# A minibinder against an Lrp/AsnC ligand binding domain

A phenylalanine sat at the heart of the site, on a target strand lying beside a helix with both nonpolar and charged side chains. The target was an Lrp/AsnC ligand binding domain-containing protein from a Chloroflexota bacterium, possibly a single domain of it.

Target sequence: MQGAVVFVQMRGAADLAALHKNLHGVANVKEVYMLAGPTDVLCHVEAADMDSVVNAVMAIRRVEGVASTDTRFILSVH

Starting minibinder, 71 residues: SPEDEDTELLANLLKRILADVEARAAARGREVDEVEINVKDRPDRFRVPVAIYFEDAPEPEPRDIEVQKPN

This is the structural model for those sequences.
Amino acid sequence: MQGAVVFVQMRGAADLAALHKNLHGVANVKEVYMLAGPTDVLCHVEAADMDSVVNAVMAIRRVEGVASTDTRFILSVH
Amino acid sequence: SPEDEDTELLANLLKRILADVEARAAARGREVDEVEINVKDRPDRFRVPVAIYFEDAPEPEPRDIEVQKPN
Repeated sequence: MQGAVVFVQMRGAADLAALHKNLHGVANVKEVYMLAGPTDVLCHVEAADMDSVVNAVMAIRRVEGVASTDTRFILSVH
Repeated sequence: SPEDEDTELLANLLKRILADVEARAAARGREVDEVEINVKDRPDRFRVPVAIYFEDAPEPEPRDIEVQKPN
């Protein structure tokens, strides 16, 4: 399994409930956490291969209300 | 599409990073415990700090990679 944690900054006028729902709707997103603090949302992505993880990360970027993302990939070297 | 190009760029970059990690492991005769690949997605570039955790090493090996996105 390959994985990523996506740190999401939302746009200032974003609808929180819609953002949460739409992030959960992205394929291979397992968890979505709305946060208090400097990062607005944390998404956990898990998939069988790296291409699927990358696709999920890029799909998160496209969700309405997402201003920017920073991603930590957790990739197996074996 | 520009989004498809960014996706391919990132996927290829990650494959290159993993290949480089394997080469470094082989050169050192050491296994890699973990690779932390942090992608900072910016409008014109990916900035990608990498930390390579080799077995039995007290500190990770850092790398800082930057790749311009196509226009």

All structures and binding outcomes here were computed, not measured. At the start, the binder's first strand paired with target Thr69, Thr71 and Phe73, while its first helix lay across target Met50, Val54, Met58 and Phe73.

## Design 1: V39L

With V39L, in the binder's first strand, the design ranked worse than the start. Leucine kept valine's backbone hydrogen bond to target Thr71 and its packing against Phe73. However, binder Asp6 lost its salt bridge to target Arg61, and binder Asp41 its backbone bond to target Thr69. The larger side chain may have nudged the binder out of position.

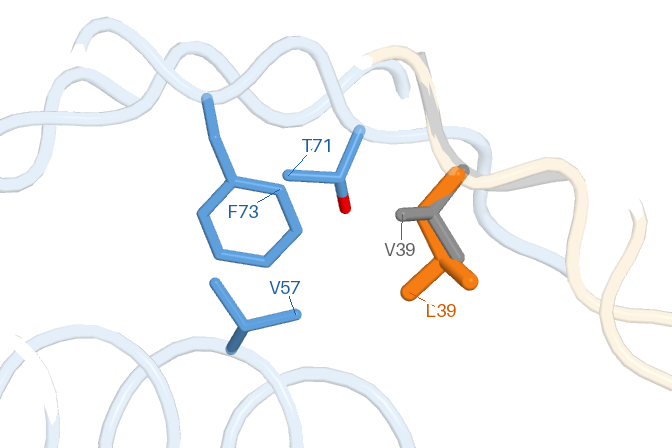
V39L near target Val57, Thr71 and Phe73, with the old side chain gray, the new one orange and target residues blue. Here and below, any dashes link polar atoms that lie close in one sampled model; the text follows the consensus of the predictions, so the two can differ.

## Design 2: L14F and E36Y

The swaps L14F and E36Y brought a large predicted loss. In the binder, helix residue Leu14 had rested against target Met50 and Phe73, and strand residue Glu36 had formed a salt bridge with target Arg72. The variant could not be placed reliably, so crowding by phenylalanine and loss of the charge pair remained only possible causes.

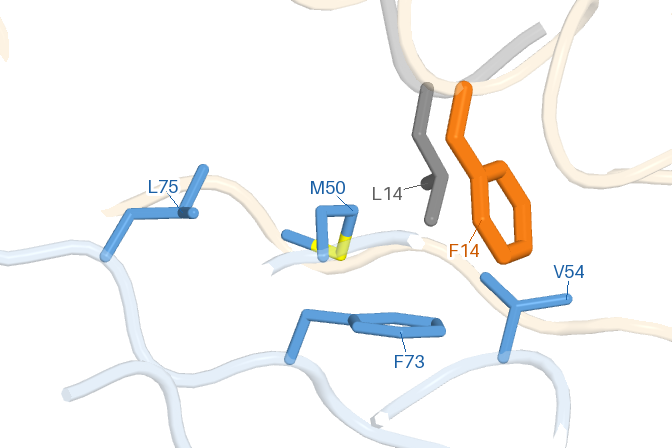
L14F with target Met50, Val54, Phe73 and Leu75.

## Design 3: N38Y and R42H

Two strand swaps, N38Y and R42H, reduced predicted binding. Tyrosine preserved asparagine's hydrogen bond to target Arg72 and added packing there, but histidine offered nothing in place of arginine's salt bridge to target Asp70. Binder Lys40 also left that aspartate, and binder Asp41 lost its backbone bond to target Thr69, suggesting that this end of the strand had loosened.

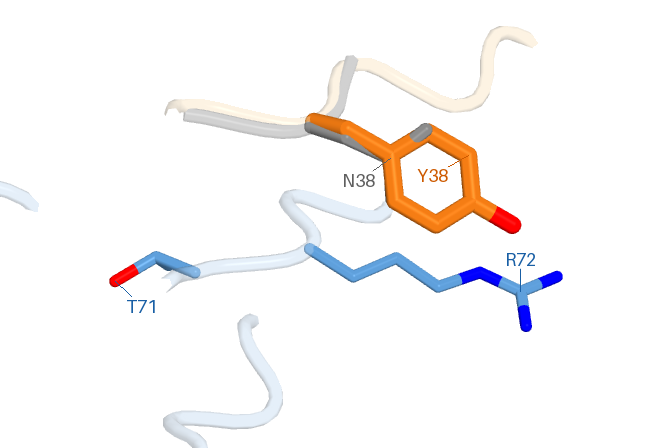
N38Y beside target Thr71 and Arg72.

## Design 4: L14D and D41F

Carrying L14D and D41F, the binder was far less likely to bind, by the model. No dependable complex emerged. The first swap put a charge where leucine had met nonpolar target Met50 and Phe73, and the second removed the strand's salt bridge to target Arg61. Either could have been costly.

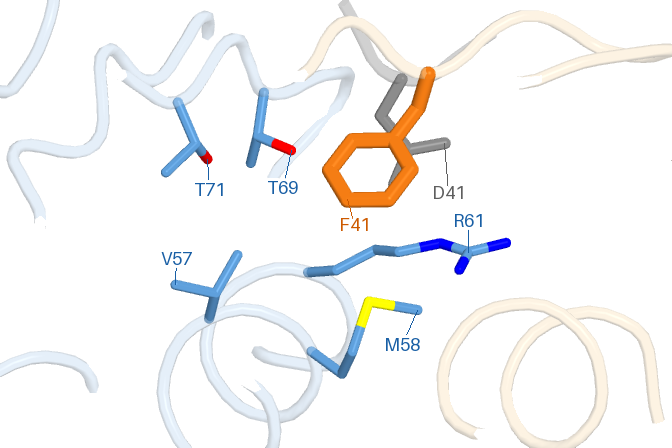
D41F laid onto the earlier design's pose, with target Val57, Met58, Arg61, Thr69 and Thr71.

## Design 5: E3I and K69H

Together, E3I and K69H were predicted to impair binding. Binder Glu3, early in the helix, had touched target Arg62, while binder loop residue Lys69 had sat near the like charge of target Arg61. Neither replacement held a lasting contact. Any relief from repulsion was apparently too small to offset the other changes.

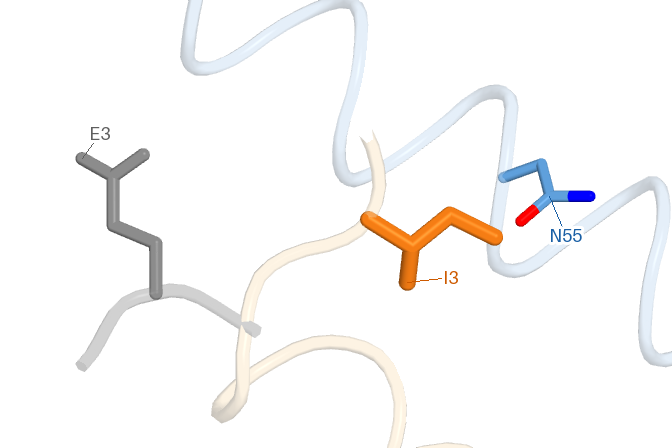
E3I near target Asn55, with the old binder laid onto the new pose.

## Design 6: D6T and L18I

The helix swaps D6T and L18I left predicted binding essentially unchanged and were not kept. Threonine gave up aspartate's salt bridge to target Arg61 and leaned on Met58, while isoleucine met target Leu75 as leucine had. Binder Glu3 took over the pairing with that arginine, which may have compensated.

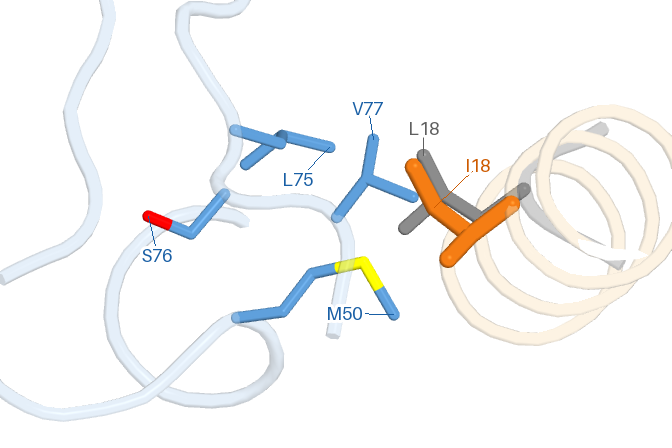
L18I among target Met50, Leu75, Ser76 and Val77.

## Design 7: N38D

With N38D in the strand, the design ranked about the same, so the start remained the current lead. A hydrogen bond to target Arg72 became a salt bridge, but binder Glu36 lost its own bridge to that residue. The arginine seemed simply to have changed partners.

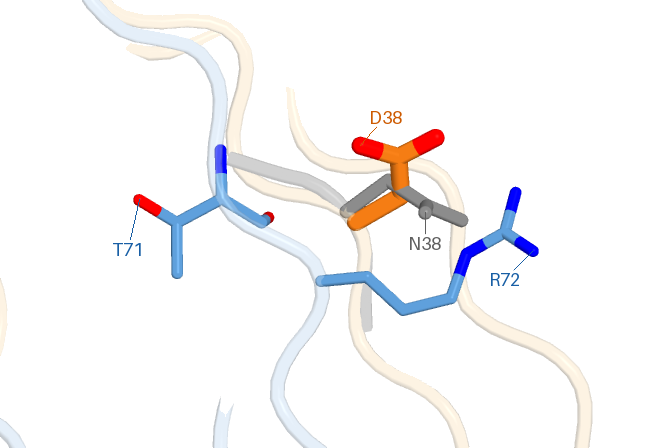
N38D next to target Thr71 and Arg72.

## Design 8: I37F and R42Y

Putting I37F and R42Y into the strand sharply reduced predicted binding. Binder Ile37 had paired through its backbone with target Phe73, and binder Arg42 had bridged to target Asp70. The new arrangement was too uncertain to read. Tyrosine could not supply the positive charge, and phenylalanine may have been too bulky beside the paired strands.

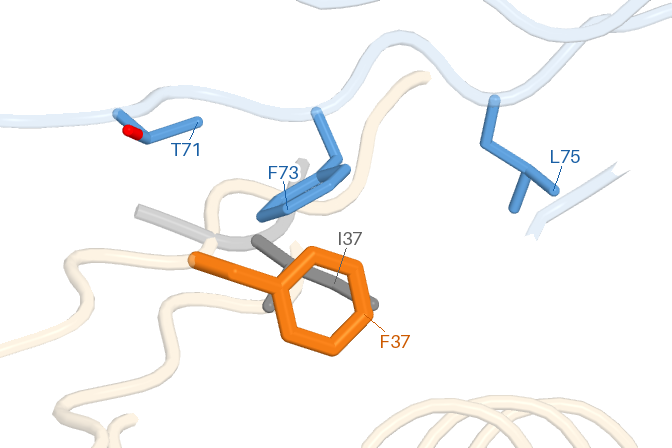
I37F with target Thr71, Phe73 and Leu75.

## Design 9: T7M and R42Q

Combining T7M and R42Q gave a predicted loss. On the binder helix, threonine had touched only target Met58, whereas methionine also reached Val54 and Asn55. Glutamine, though, lost the strand's salt bridge to target Asp70. The bridge from binder Lys15 to target Asp51 and the backbone bond from binder Asp41 to target Thr69 went too. These polar losses probably outweighed the wider packing.

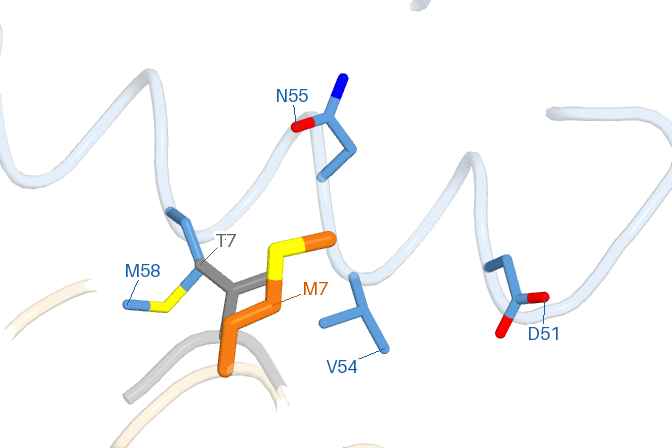
T7M facing target Asp51, Val54, Asn55 and Met58.

## Design 10: A11K and I37V

The swaps A11K and I37V brought a large predicted gain, and this design became the current lead. On the binder helix, alanine had only grazed the target. Lysine lay against target Asp51 and Val54 and hydrogen-bonded to Asn55, its long chain and charged tip apparently suiting that mixed surface. On the strand, the smaller valine kept the backbone bond to target Phe73 and gained contact with Leu75. Neither swap was tried alone, so the credit could not be divided.

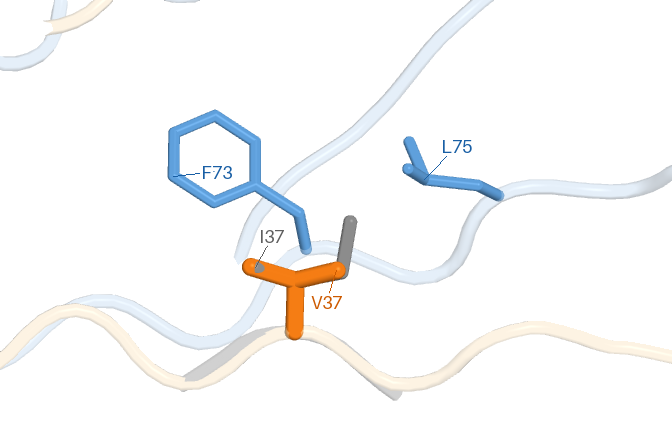
I37V beside target Phe73 and Leu75.

## Design 11: L18K

Adding L18K to the helix improved predicted binding, and the swap was carried forward. Leucine had rested on target Leu75, whereas lysine hydrogen-bonded to the backbone of target Ser76. Binder Ile17 and Val21 picked up contacts with target Leu75 and Val77, respectively. A long, flexible hydrogen bond donor seemed to suit the point where the target strand became a loop.

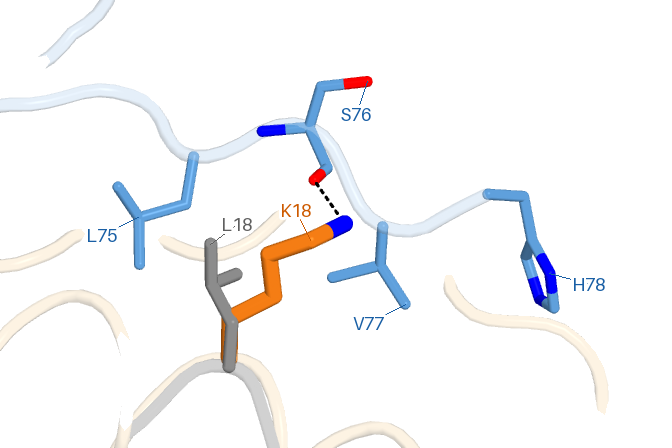
L18K with target Leu75, Ser76, Val77 and His78.

## Design 12: E22K and V35I

With E22K and V35I, the design ranked better and became the current lead. On the binder strand, isoleucine retained the backbone bond to target Leu75 and the contact with Val77, and now packed against Leu75 too. On the helix, lysine touched target Val77 as glutamate had. Binder Lys15 formed a salt bridge with target Asp51, although binder Ile17 and Val21 lost their recent contacts. Fuller strand packing may have helped, but the swaps were not separated.

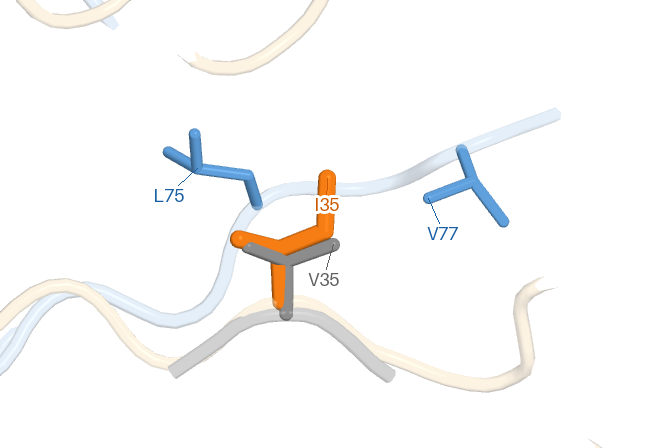
V35I against target Leu75 and Val77.

## Design 13: N38D

Repeated on the current lead, N38D was predicted to impair binding. Asparagine now only brushed target Thr71 and Arg72, and aspartate again made a salt bridge to the arginine. The contacts did not explain why a previously neutral swap had become a loss.

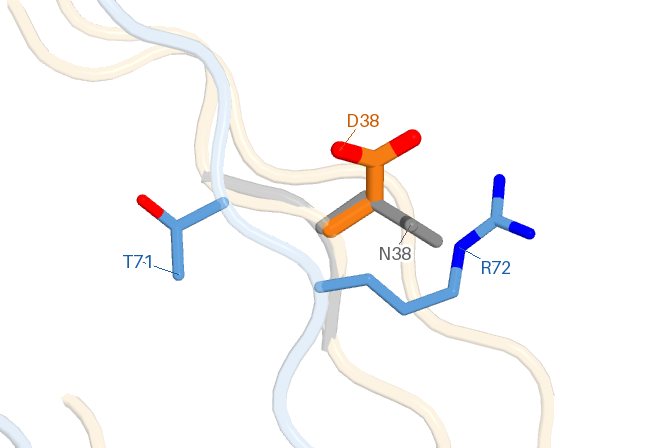
N38D alongside target Thr71 and Arg72.

## Design 14: K18P and I35Y

The design with K18P and I35Y ranked far worse. Proline lost lysine's bond to target Ser76 and, lacking a backbone NH, probably disturbed the helix. Tyrosine still touched target Leu75 and Val77 but no longer paired with the Leu75 backbone. Binder Asp6 also parted from target Arg61, and new polar contacts elsewhere evidently did not compensate.

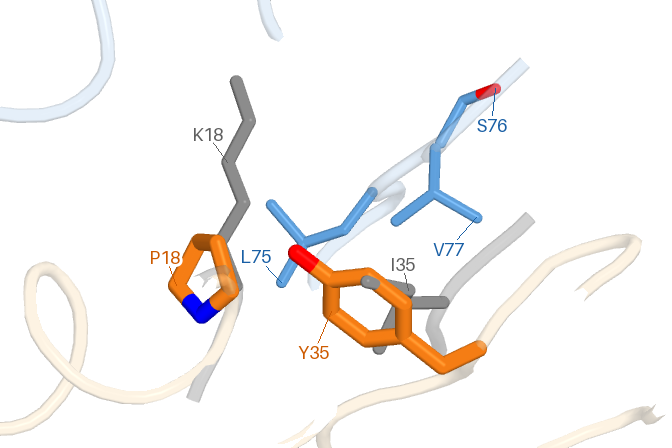
I35Y and K18P near target Leu75, Ser76 and Val77.

## Design 15: K15H and N38D

Pairing K15H with N38D made the binder much less likely to bind, by the model. On the helix, histidine touched target Met50 and replaced lysine's salt bridge to Asp51 with a hydrogen bond. Aspartate again bridged to target Arg72, while binder Glu36 and Val37 lost packing with target Ile74 and Leu75, respectively. Since N38D alone had cost less, K15H probably deepened the loss.

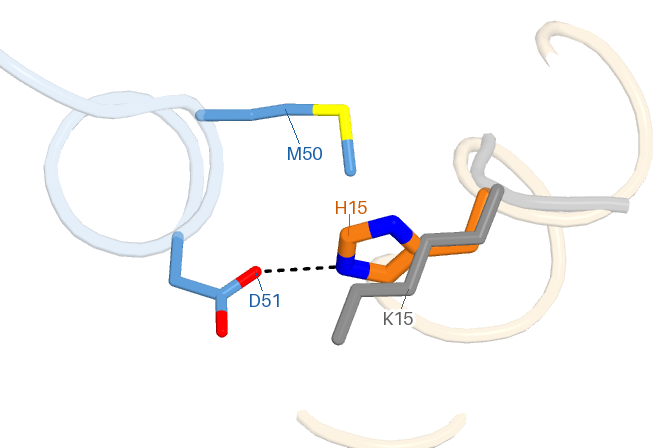
K15H with target Met50 and Asp51.

## Design 16: V21A

The helix swap V21A reduced predicted binding and was dropped. Neither side chain held a steady contact with the target, and binder Lys18 even gained one with target Val77. The contacts left the result unexplained, though valine may have supported the binder's own fold.

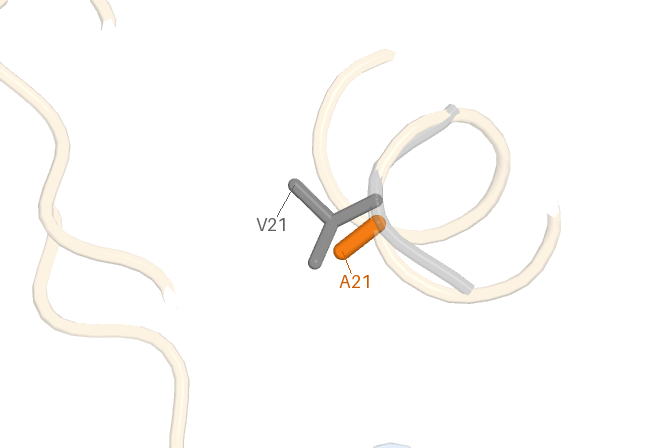
V21A, with no target residue close enough to be drawn.

## The final design and what the target wants

The best overall was design 12, which carried A11K, L18K, E22K, V35I and I37V. It ranked far better than the start, and its interface was predicted with confidence.

Final sequence: SPEDEDTELLKNLLKRIKADVKARAAARGREVDEIEVNVKDRPDRFRVPVAIYFEDAPEPEPRDIEVQKPN

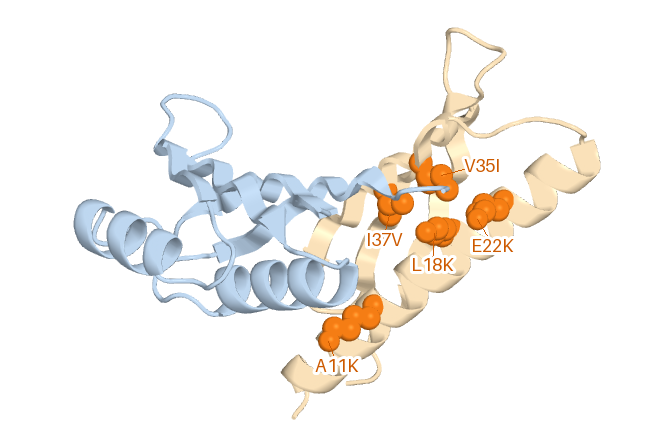
The whole final complex, with the target pale blue, the binder pale orange and side chains that differ from the start as orange spheres.

The predictions favored a binder strand paired through positions 35, 37, 39 and 41 with target Leu75, Phe73, Thr71 and Thr69. Compact, beta-branched side chains suited it: Ile35, Val37 and Val39. On the binder helix, Leu10 and Leu14 covered the nonpolar patch around target Phe73.

Around that core, the predictions favored binder lysines at 11, 15 and 18, reaching target Asn55, Asp51 and the Ser76 backbone. The best design also kept Asp6 and Asp41 against target Arg61, and Arg42 against target Asp70.

They disfavored leucine at binder position 39 and alanine at 21, and an added salt bridge from position 38 never helped. Aromatic swaps in the strand, proline in the helix and replacements of binder Leu14 or Arg42 also looked best avoided, although each was seen only alongside another swap.